Mutations in an antibody Fv modelled against a Marinoscillum acyl carrier protein

The target is an acyl carrier protein from Marinoscillum sp. The site spans several helices and their connecting loops, where exposed hydrophobic side chains lie among acidic ones.

Target sequence: MITTAEIESLIKEMISKETGIRLTDMSSQSSFHQLGLDSVNSLFLLGDLEDALNLDIDPLSLYDNPTIESFSAYINDLQNARI

Starting Fv: VH: QVQLPESGPRLVKPSETLSLTCSVSGESISAIRIKWTWIRQHPGKGLEWIGNIRSNGRAKYSPSLKTRLTISIDTSKNQFYLRLNSATAADTAVYYCARRGLARHHDDGRNTIESVWGQGTTVTVSS VL: DIVMTQSPLSLPVTPGEPASISCRSSQSLYVINGMNFLDWYLQKPGQSPQLLIYLAEHRASGVPDRFSGSGSGTYFTLKISRVEAEDVGVYYCMQLLQYPATFGQGTKVEIK

Folding the sequences together gives this model.
């Protein structure tokens, strides 16, 4: 299992790789809306996180947790609850 | 080019197990971002999602079939399987396997969704 | 389960004319940033289904630009700007937001 901070870093790296958005243009407070993550890239983020962390991630969690930090906290909670 | 032929017995007796194989060619079944899917189509009717499986063995099942249903994957044979126990006439349908996945095009870097279906196999449940 | 309702169920068309099919979901399919978990499929006679549109508005690879998808939330439309003879078959919408994935009843498009 990895920490919330490590999840945030992973999400930033995944977004940067898929979109070209620079890491310096992202903070933990950045929202997926502000980053302009389109529908396909949002789906890729979910798929990559599911594979990397061996999780099932409800797509609606992006609606409920719209920032990197809130989503990372949700993913950390999901990771801990599957035990 | 990815192909997904379905195979298995075309006639199944009531109460027996309906078993199908999807043989994947043209890519590894271990590929990431892929949901290996079973769908069926009853005679003269629309499409019904049965379930899917990822290469790590994690499966999802239709709630209406869940108590009778197992989907499994064998990466060494590049195949995934459908087992539906206690078959009834209501299980008579054309069964499709399908690949739904996320793909990145190397030539333009564009991310897309791809969906590839097998040709379908008719299974009849009858005494 | 999310119920998908298509209209019309039968659509006789004349080649060269436009066609439109609607799909309504019992729950919103919208997530964020224009992301709607709605796909359109075509099943041509004697064939397995093929993907036309994904995430409500994106054409799948190899799909002609006469096909377009639109809509958000609970109401979606597939349009064919100029119907061709090879466009006959049954069109299905499908949601993939929640398990189980569910399909509309299908819209049979045929030449009148």
């Amino acid at each position: 299992m990895i920490t919330t901070a490590e999840i945030e870093s992973l999400i930033k790296e995944m977004i940067s790789k898929e979109t070209g958005i620079r890491l310096t243009d992202m903070s933990s407070q950045s929202s997926f809306h502000q980053l302009g993550l389109d529908s396909v890239n949002s789906l890729f983020l979910l798929g990559d996180l599911e594979d990397a962390l061996n999780l099932d991630i409800d797509p609606l969690s992006l609606y409920d947790n719209p920032t990197i930090e809130s989503f990372s906290a949700y993913i950390n909670d999901l990771q801990n609850a599957r035990i | 080019q990815v192909q997904l032929p379905e195979s298995g017995p075309r006639l199944v007796k009531p109460s027996e197990t309906l078993s199908l194989t999807c043989s994947v060619s043209g890519e590894s079944i271990s590929a990431i971002r892929i949901k290996w899917t079973w769908i069926r189509q009853h005679p003269g009717k629309g499409l019904e999602w049965i379930g899917n499986i990822r290469s790590n063995g994690r499966a999802k099942y239709s709630p209406s079939l869940k108590t009778r249903l197992t989907i499994s994957i064998d990466t060494s044979k590049n195949q995934f399987y459908l087992r539906l126990n206690s078959a009834t006439a209501a299980d008579t349908a054309v069964y499709y396997c399908a690949r739904r996945g996320l793909a990145r095009h190397h030539d333009d870097g564009r991310n897309t969704i791809e969906s590839v279906w097998g040709q379908g196999t008719t299974v009849t449940v009858s005494s | 389960d999310i119920v998908m309702t298509q209209s019309p169920l039968s659509l006789p068309v004349t080649p060269g004319e436009p066609a439109s099919i609607s799909c309504r979901s019992s729950q919103s399919l919208y997530v964020i940033n224009g992301m709607n978990f709605l796909d359109w499929y075509l099943q041509k006679p004697g064939q397995s289904p093929q993907l036309l549109i994904y995430l409500a508005e994106h054409r799948a690879s190899g799909v002609p630009d006469r096909f377009s998808g639109s809509g958000s939330g609970t109401y979606f439309t597939l349009k064919i700007s100029r119907v061709e003879a090879e466009d006959v078959g049954v069109y299905y919408c499908m949601q993939l937001l929640q398990y189980p994935a569910t399909f509309g009843q299908g819209t049979k498009v045929e030449i009148k």

All structures and outcomes here come from computation, and none has been measured. Binder residues are marked HC (heavy chain) or LC (light chain) and numbered sequentially along each chain; unmarked residues belong to the target. Each mutant is compared with the parent, the best design so far, and its mutations are discarded unless stated otherwise.

As long as HC R33H and LC Y30F/F37I are included, the binder is predicted to underperform the parent. In CDR-H1, HC Arg33 forms salt bridges with Glu18 and Asp48; the shorter, mostly neutral histidine hydrogen-bonds to Asp48 but loses Glu18. In CDR-L1, LC Phe30 gains Tyr63, while LC Ile37 keeps Pro59 and gives up Leu43. Lost charge pairing and thinner packing may both contribute.

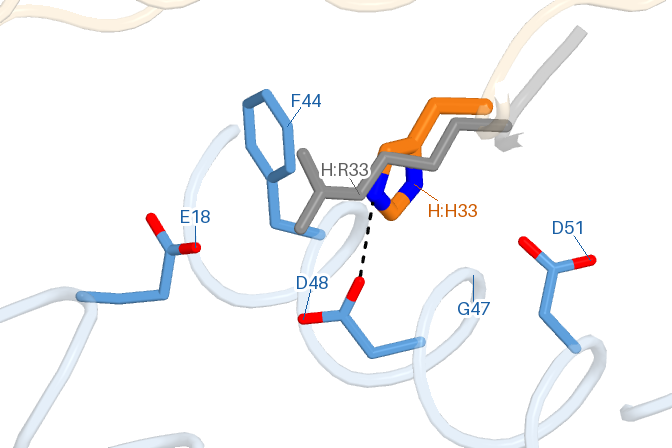
HC R33H near Glu18, Phe44 and Asp48, with the old side chain gray, the new one orange and target residues blue. In every panel, a dashed line is a polar contact in that particular model; the text follows the consensus of the predictions, so the two can differ.

With HC I32L/R54K and LC Q98R, the modelled binder holds the target more firmly. LC Arg98 in CDR-L3 pairs with Asp58, where glutamine had no lasting contact. HC Lys54 in CDR-H2 pairs with Glu50 and Asp51 instead of Asp51 and Asp56, and HC Leu32 stays clear of the target. The added salt bridge is a plausible cause, though it is not tested alone. All three mutations are carried forward.

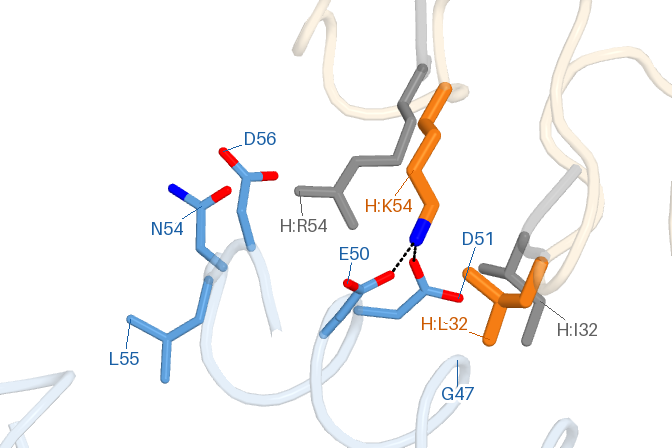
HC I32L/R54K beside Glu50, Asp51 and Asp56.

HC L102V/R104H with LC R98W versus the parent: much weaker in prediction. In the parent's CDR-H3, HC Leu102 rests on Phe44 and HC Arg104 pairs with Glu18, while LC Arg98 pairs with Asp58. The mutant cannot be placed reliably, perhaps because both arginines are taken from acidic partners.

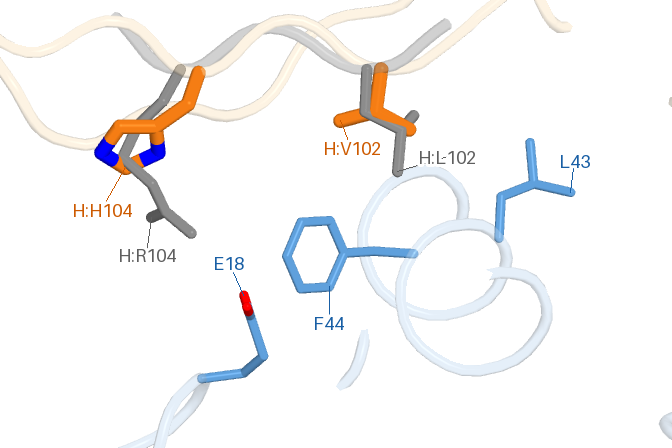
HC L102V/R104H with Glu18, Leu43 and Phe44.

Should the binder carry HC N111W and LC L55Y, its predicted affinity falls sharply. HC Asn111 in CDR-H3 hydrogen-bonds to Glu18 and Asn41, and LC Leu55 in CDR-L2 lies against Ser39 and Val40. Large rings may crowd this stretch, but no dependable structure shows where they go.

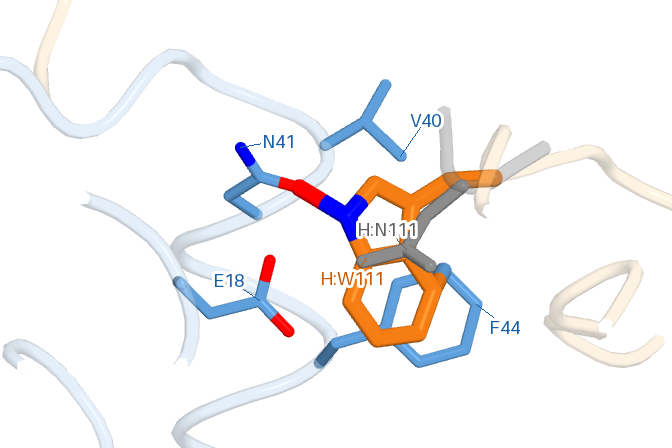
HC N111W near Glu18, Asn41 and Phe44.

Provided it includes HC N111Y and LC N33F, the binder is expected to trail the parent. HC Tyr111 trades the hydrogen bonds to Glu18 and Asn41 for contact with Phe44. LC Phe33 spreads over Phe32, His33, Leu37, Asp38 and Ser42, but loses the asparagine's hydrogen bonds to His33 and the Leu37 backbone. The extra packing apparently does not repay the polar losses.

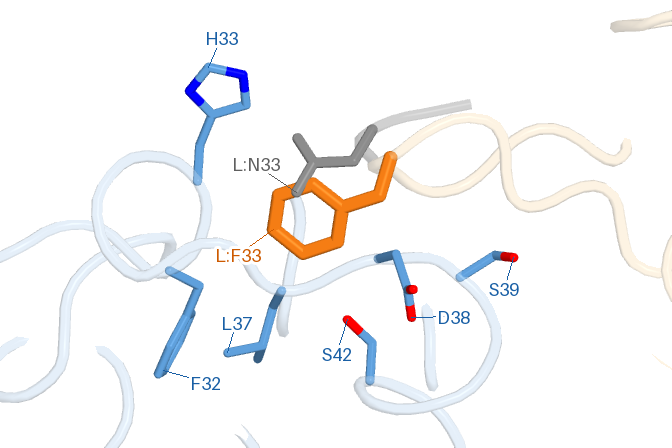
LC N33F among Phe32, His33, Leu37 and Ser42.

With HC K60L and LC L97Y, the computed hold on the target is far looser, and the binding geometry is uncertain. Leucine cannot reproduce the salt bridge from HC Lys60 to Asp56, and tyrosine may be too large where LC Leu97 meets Pro59.

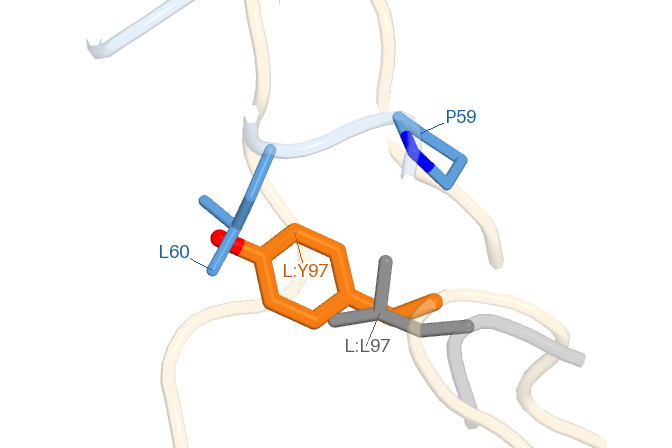
LC L97Y beside Pro59 and Leu60.

HC R58K/N111L with LC Y54L, set against the parent, gives much weaker predicted binding. In the parent, HC Arg58 contacts Asn54 and pairs with Asp56, and the framework residue LC Tyr54 grazes Val40. Leucine cannot supply the side-chain hydrogen bonds of HC Asn111, but without a trustworthy model the cause remains open.

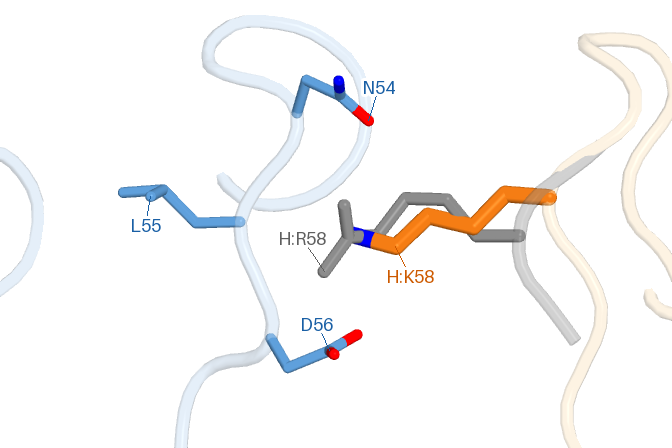
HC R58K near Asn54, Leu55 and Asp56.

Should the binder carry HC A103I and LC L55E, its predicted affinity rises. HC Ile103 brushes Phe44, which alanine did not reach, and LC Glu55 lies on Leu43 rather than Ser39 and Val40. Nearby, HC Arg104 gains packing against Phe44, while HC Arg33 loses Glu18. These mixed changes do not clearly explain the gain. Both mutations enter the parent.

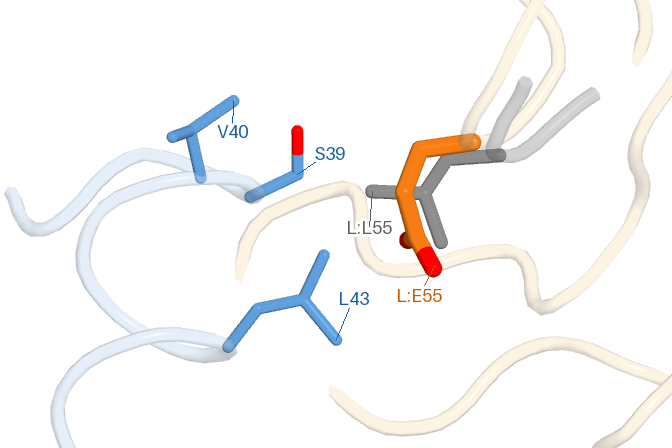
LC L55E with Ser39, Val40 and Leu43.

As long as HC R104L and LC F37R are present, the binder is predicted to fall far short of the parent. HC Arg104 now bridges Glu18 and Asp48, and LC Phe37 covers Leu43 and Pro59. No settled arrangement emerges, plausibly because charge is removed beside acids and introduced against a hydrophobic patch.

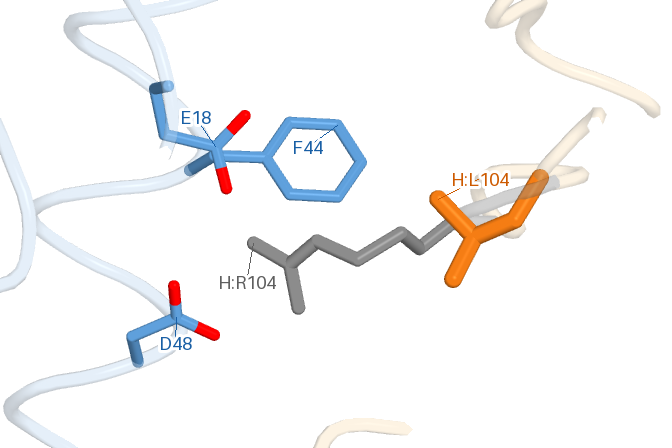
HC R104L overlaid on the parent's pose, with Glu18, Phe44 and Asp48.

With HC R33L and LC V31L/G34A, the modelled binder grips much less firmly. Leucine cannot keep the salt bridge from HC Arg33 to Asp48. The other mutations add bulk where LC Val31 meets Pro59 and Leu60 and where LC Gly34 skims Ser39. Either effect could matter, as the new contacts are unresolved.

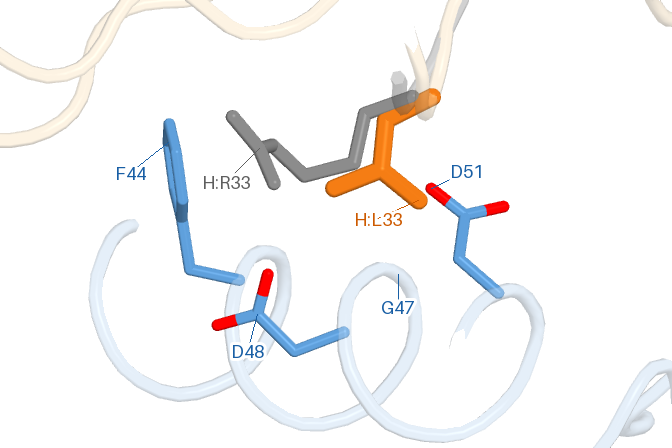
HC R33L superposed on the parent's pose, near Phe44, Asp48 and Asp51.

HC R104K/T112L/I113Y versus the parent: far weaker by computation. Lysine keeps the charge of HC Arg104 but may not span Glu18 and Asp48 as a guanidinium group can. HC Thr112, at the edge of Phe44, and HC Ile113, on Leu43, both give way to larger residues. The complex is too uncertain to separate these effects.

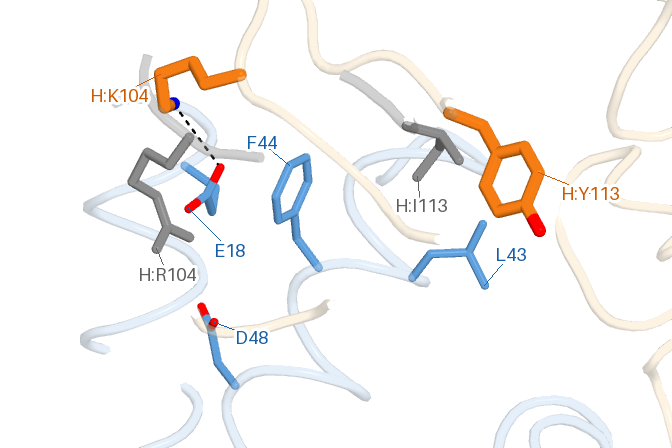
HC R104K/I113Y with Glu18, Leu43, Phe44 and Asp48.

Should the binder carry LC Y30F/G34H/R98P, its expected affinity drops steeply, with no reliable placement on the target. LC Tyr30 and LC Gly34 make only glancing contacts, whereas LC Arg98 pairs with Asp58 and leans on Leu60. Proline removes that charge and may distort CDR-L3; replacing glycine may also strain CDR-L1.

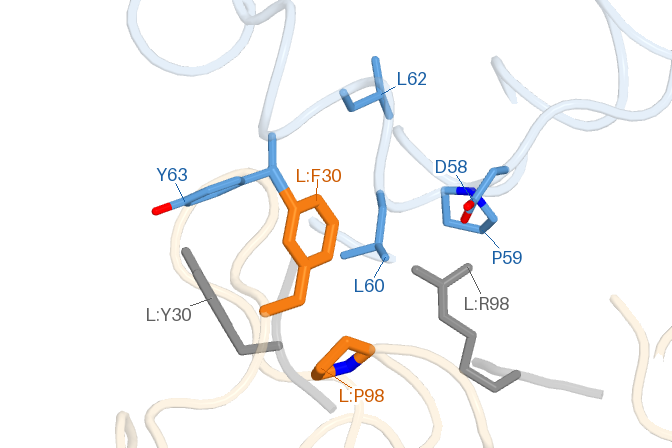
LC Y30F/R98P near Asp58, Leu60 and Tyr63.

So long as it includes LC V31M/E55W, the binder is predicted to lag well behind the parent. LC Val31 fits against Pro59 and Leu60, and LC Glu55 against Leu43. Both replacements are larger, which suggests crowding, although no credible complex is available to confirm it.

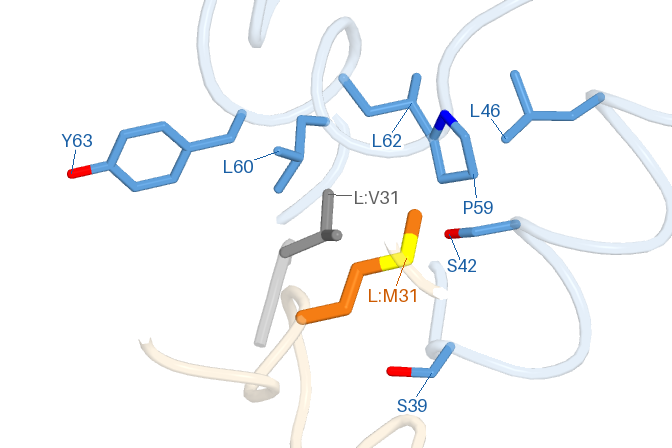
LC V31M among Leu46, Pro59, Leu60 and Leu62.

With LC V31W/N33S/R98N, the binder holds the target far less firmly in the model, and its position is ill defined. Tryptophan may overfill the space by Pro59, serine may miss the hydrogen bond from LC Asn33 to Ser42, and LC Asn98 offers Asp58 no charge.

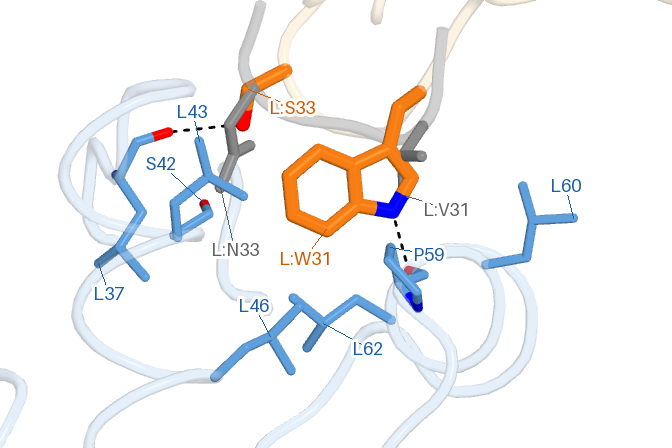
LC V31W/N33S with Leu37, Ser42, Pro59 and Leu60.

HC R33Y with LC Y30F/I32H, compared with the parent, is predicted to bind much more weakly. Tyrosine removes the charge facing Asp48, and histidine brings polarity where LC Ile32 nestles among Phe32, Leu62 and Tyr63. Both are plausible costs, but the mutant's contacts cannot be assigned.

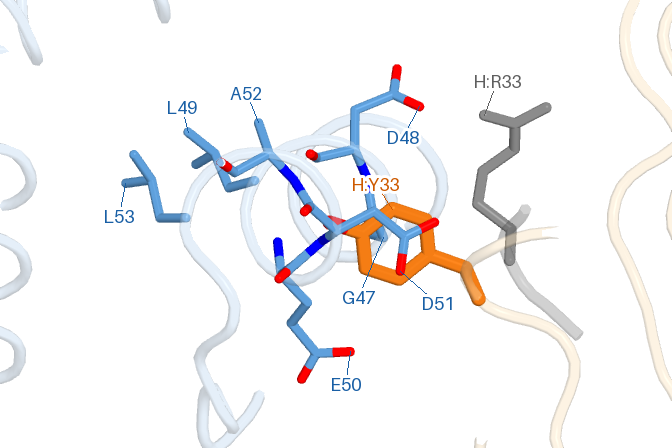
HC R33Y laid onto the parent's pose, beside Gly47, Asp48 and Asp51.

Should the binder carry HC R58K/R104G and LC E55V, its computed affinity falls. HC Lys58 exchanges the Asp56 salt bridge, and an unfavorable proximity to Arg82, for a hydrogen bond to the Asn54 backbone. HC Gly104 loses Glu18 and Asp48, while LC Val55 keeps Leu43. The missing salt bridges are the likeliest explanation.

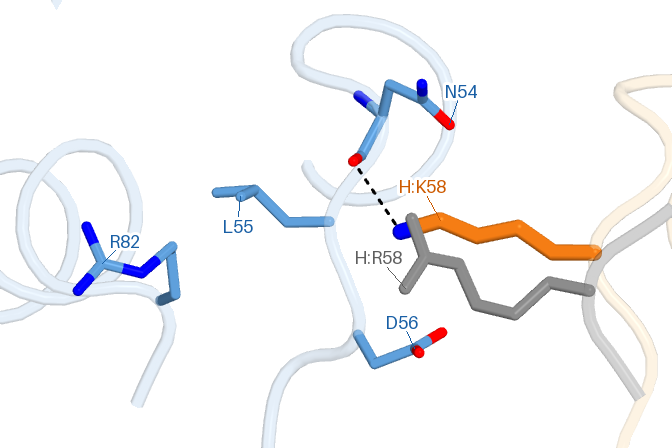
HC R58K with Asn54, Asp56 and Arg82.

As long as HC N111R/I113V and LC E55L are included, the binder is predicted to outbind the parent. HC Arg111 turns a hydrogen bond with Glu18 into a salt bridge and lies along Val40 and Phe44. The restored LC Leu55 covers Ser39, Val40 and Leu43, while HC Val113 largely withdraws from Leu43. Arginine may suit HC position 111 because, unlike tryptophan, tyrosine or leucine, it offers charge as well as packing. All three mutations are kept.

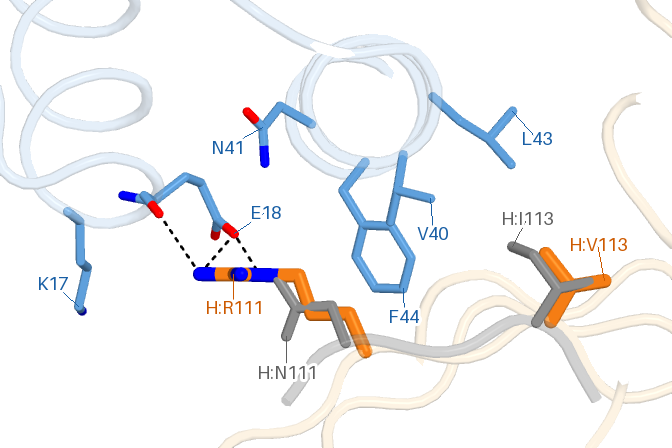
HC N111R/I113V near Glu18, Val40, Leu43 and Phe44.

This last mutant is the best design overall, with a confidently modelled interface and far better predicted binding than the starting Fv. It carries HC I32L/R54K/A103I/N111R/I113V and LC Q98R.

Final Fv: VH: QVQLPESGPRLVKPSETLSLTCSVSGESISALRIKWTWIRQHPGKGLEWIGNIKSNGRAKYSPSLKTRLTISIDTSKNQFYLRLNSATAADTAVYYCARRGLIRHHDDGRRTVESVWGQGTTVTVSS VL: DIVMTQSPLSLPVTPGEPASISCRSSQSLYVINGMNFLDWYLQKPGQSPQLLIYLAEHRASGVPDRFSGSGSGTYFTLKISRVEAEDVGVYYCMQLLRYPATFGQGTKVEIK

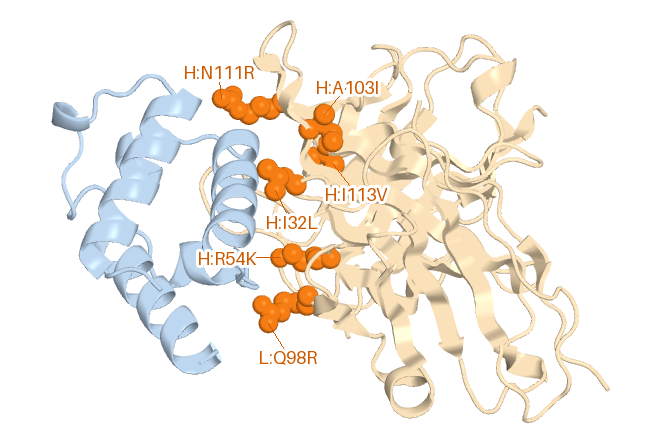
The final complex, with the target pale blue, the binder pale orange and side chains that differ from the start as orange spheres.

The predictions favor positive side chains around a compact hydrophobic center, although every mutation is tested in company and individual roles are inferred. Arginines at HC 33, 104 and 111 together serve Glu18 and Asp48; HC Lys54, HC Arg58 and HC Lys60 cover Glu50 and Asp56; and LC Arg98 reaches Asp58. Nonpolar residues suit the rest: HC Leu102, LC Phe37 and LC Leu55 around Leu43, LC Val31 and LC Leu97 on Pro59 and Leu60, and LC Ile32 by Leu62 and Tyr63. LC Asn33 supplies hydrogen bonds to the target backbone. The models disfavor combinations that strip charge from the acid-facing positions, put polar groups at LC 32 or 37, enlarge LC Val31, or place aromatic rings at HC 111 or LC 55.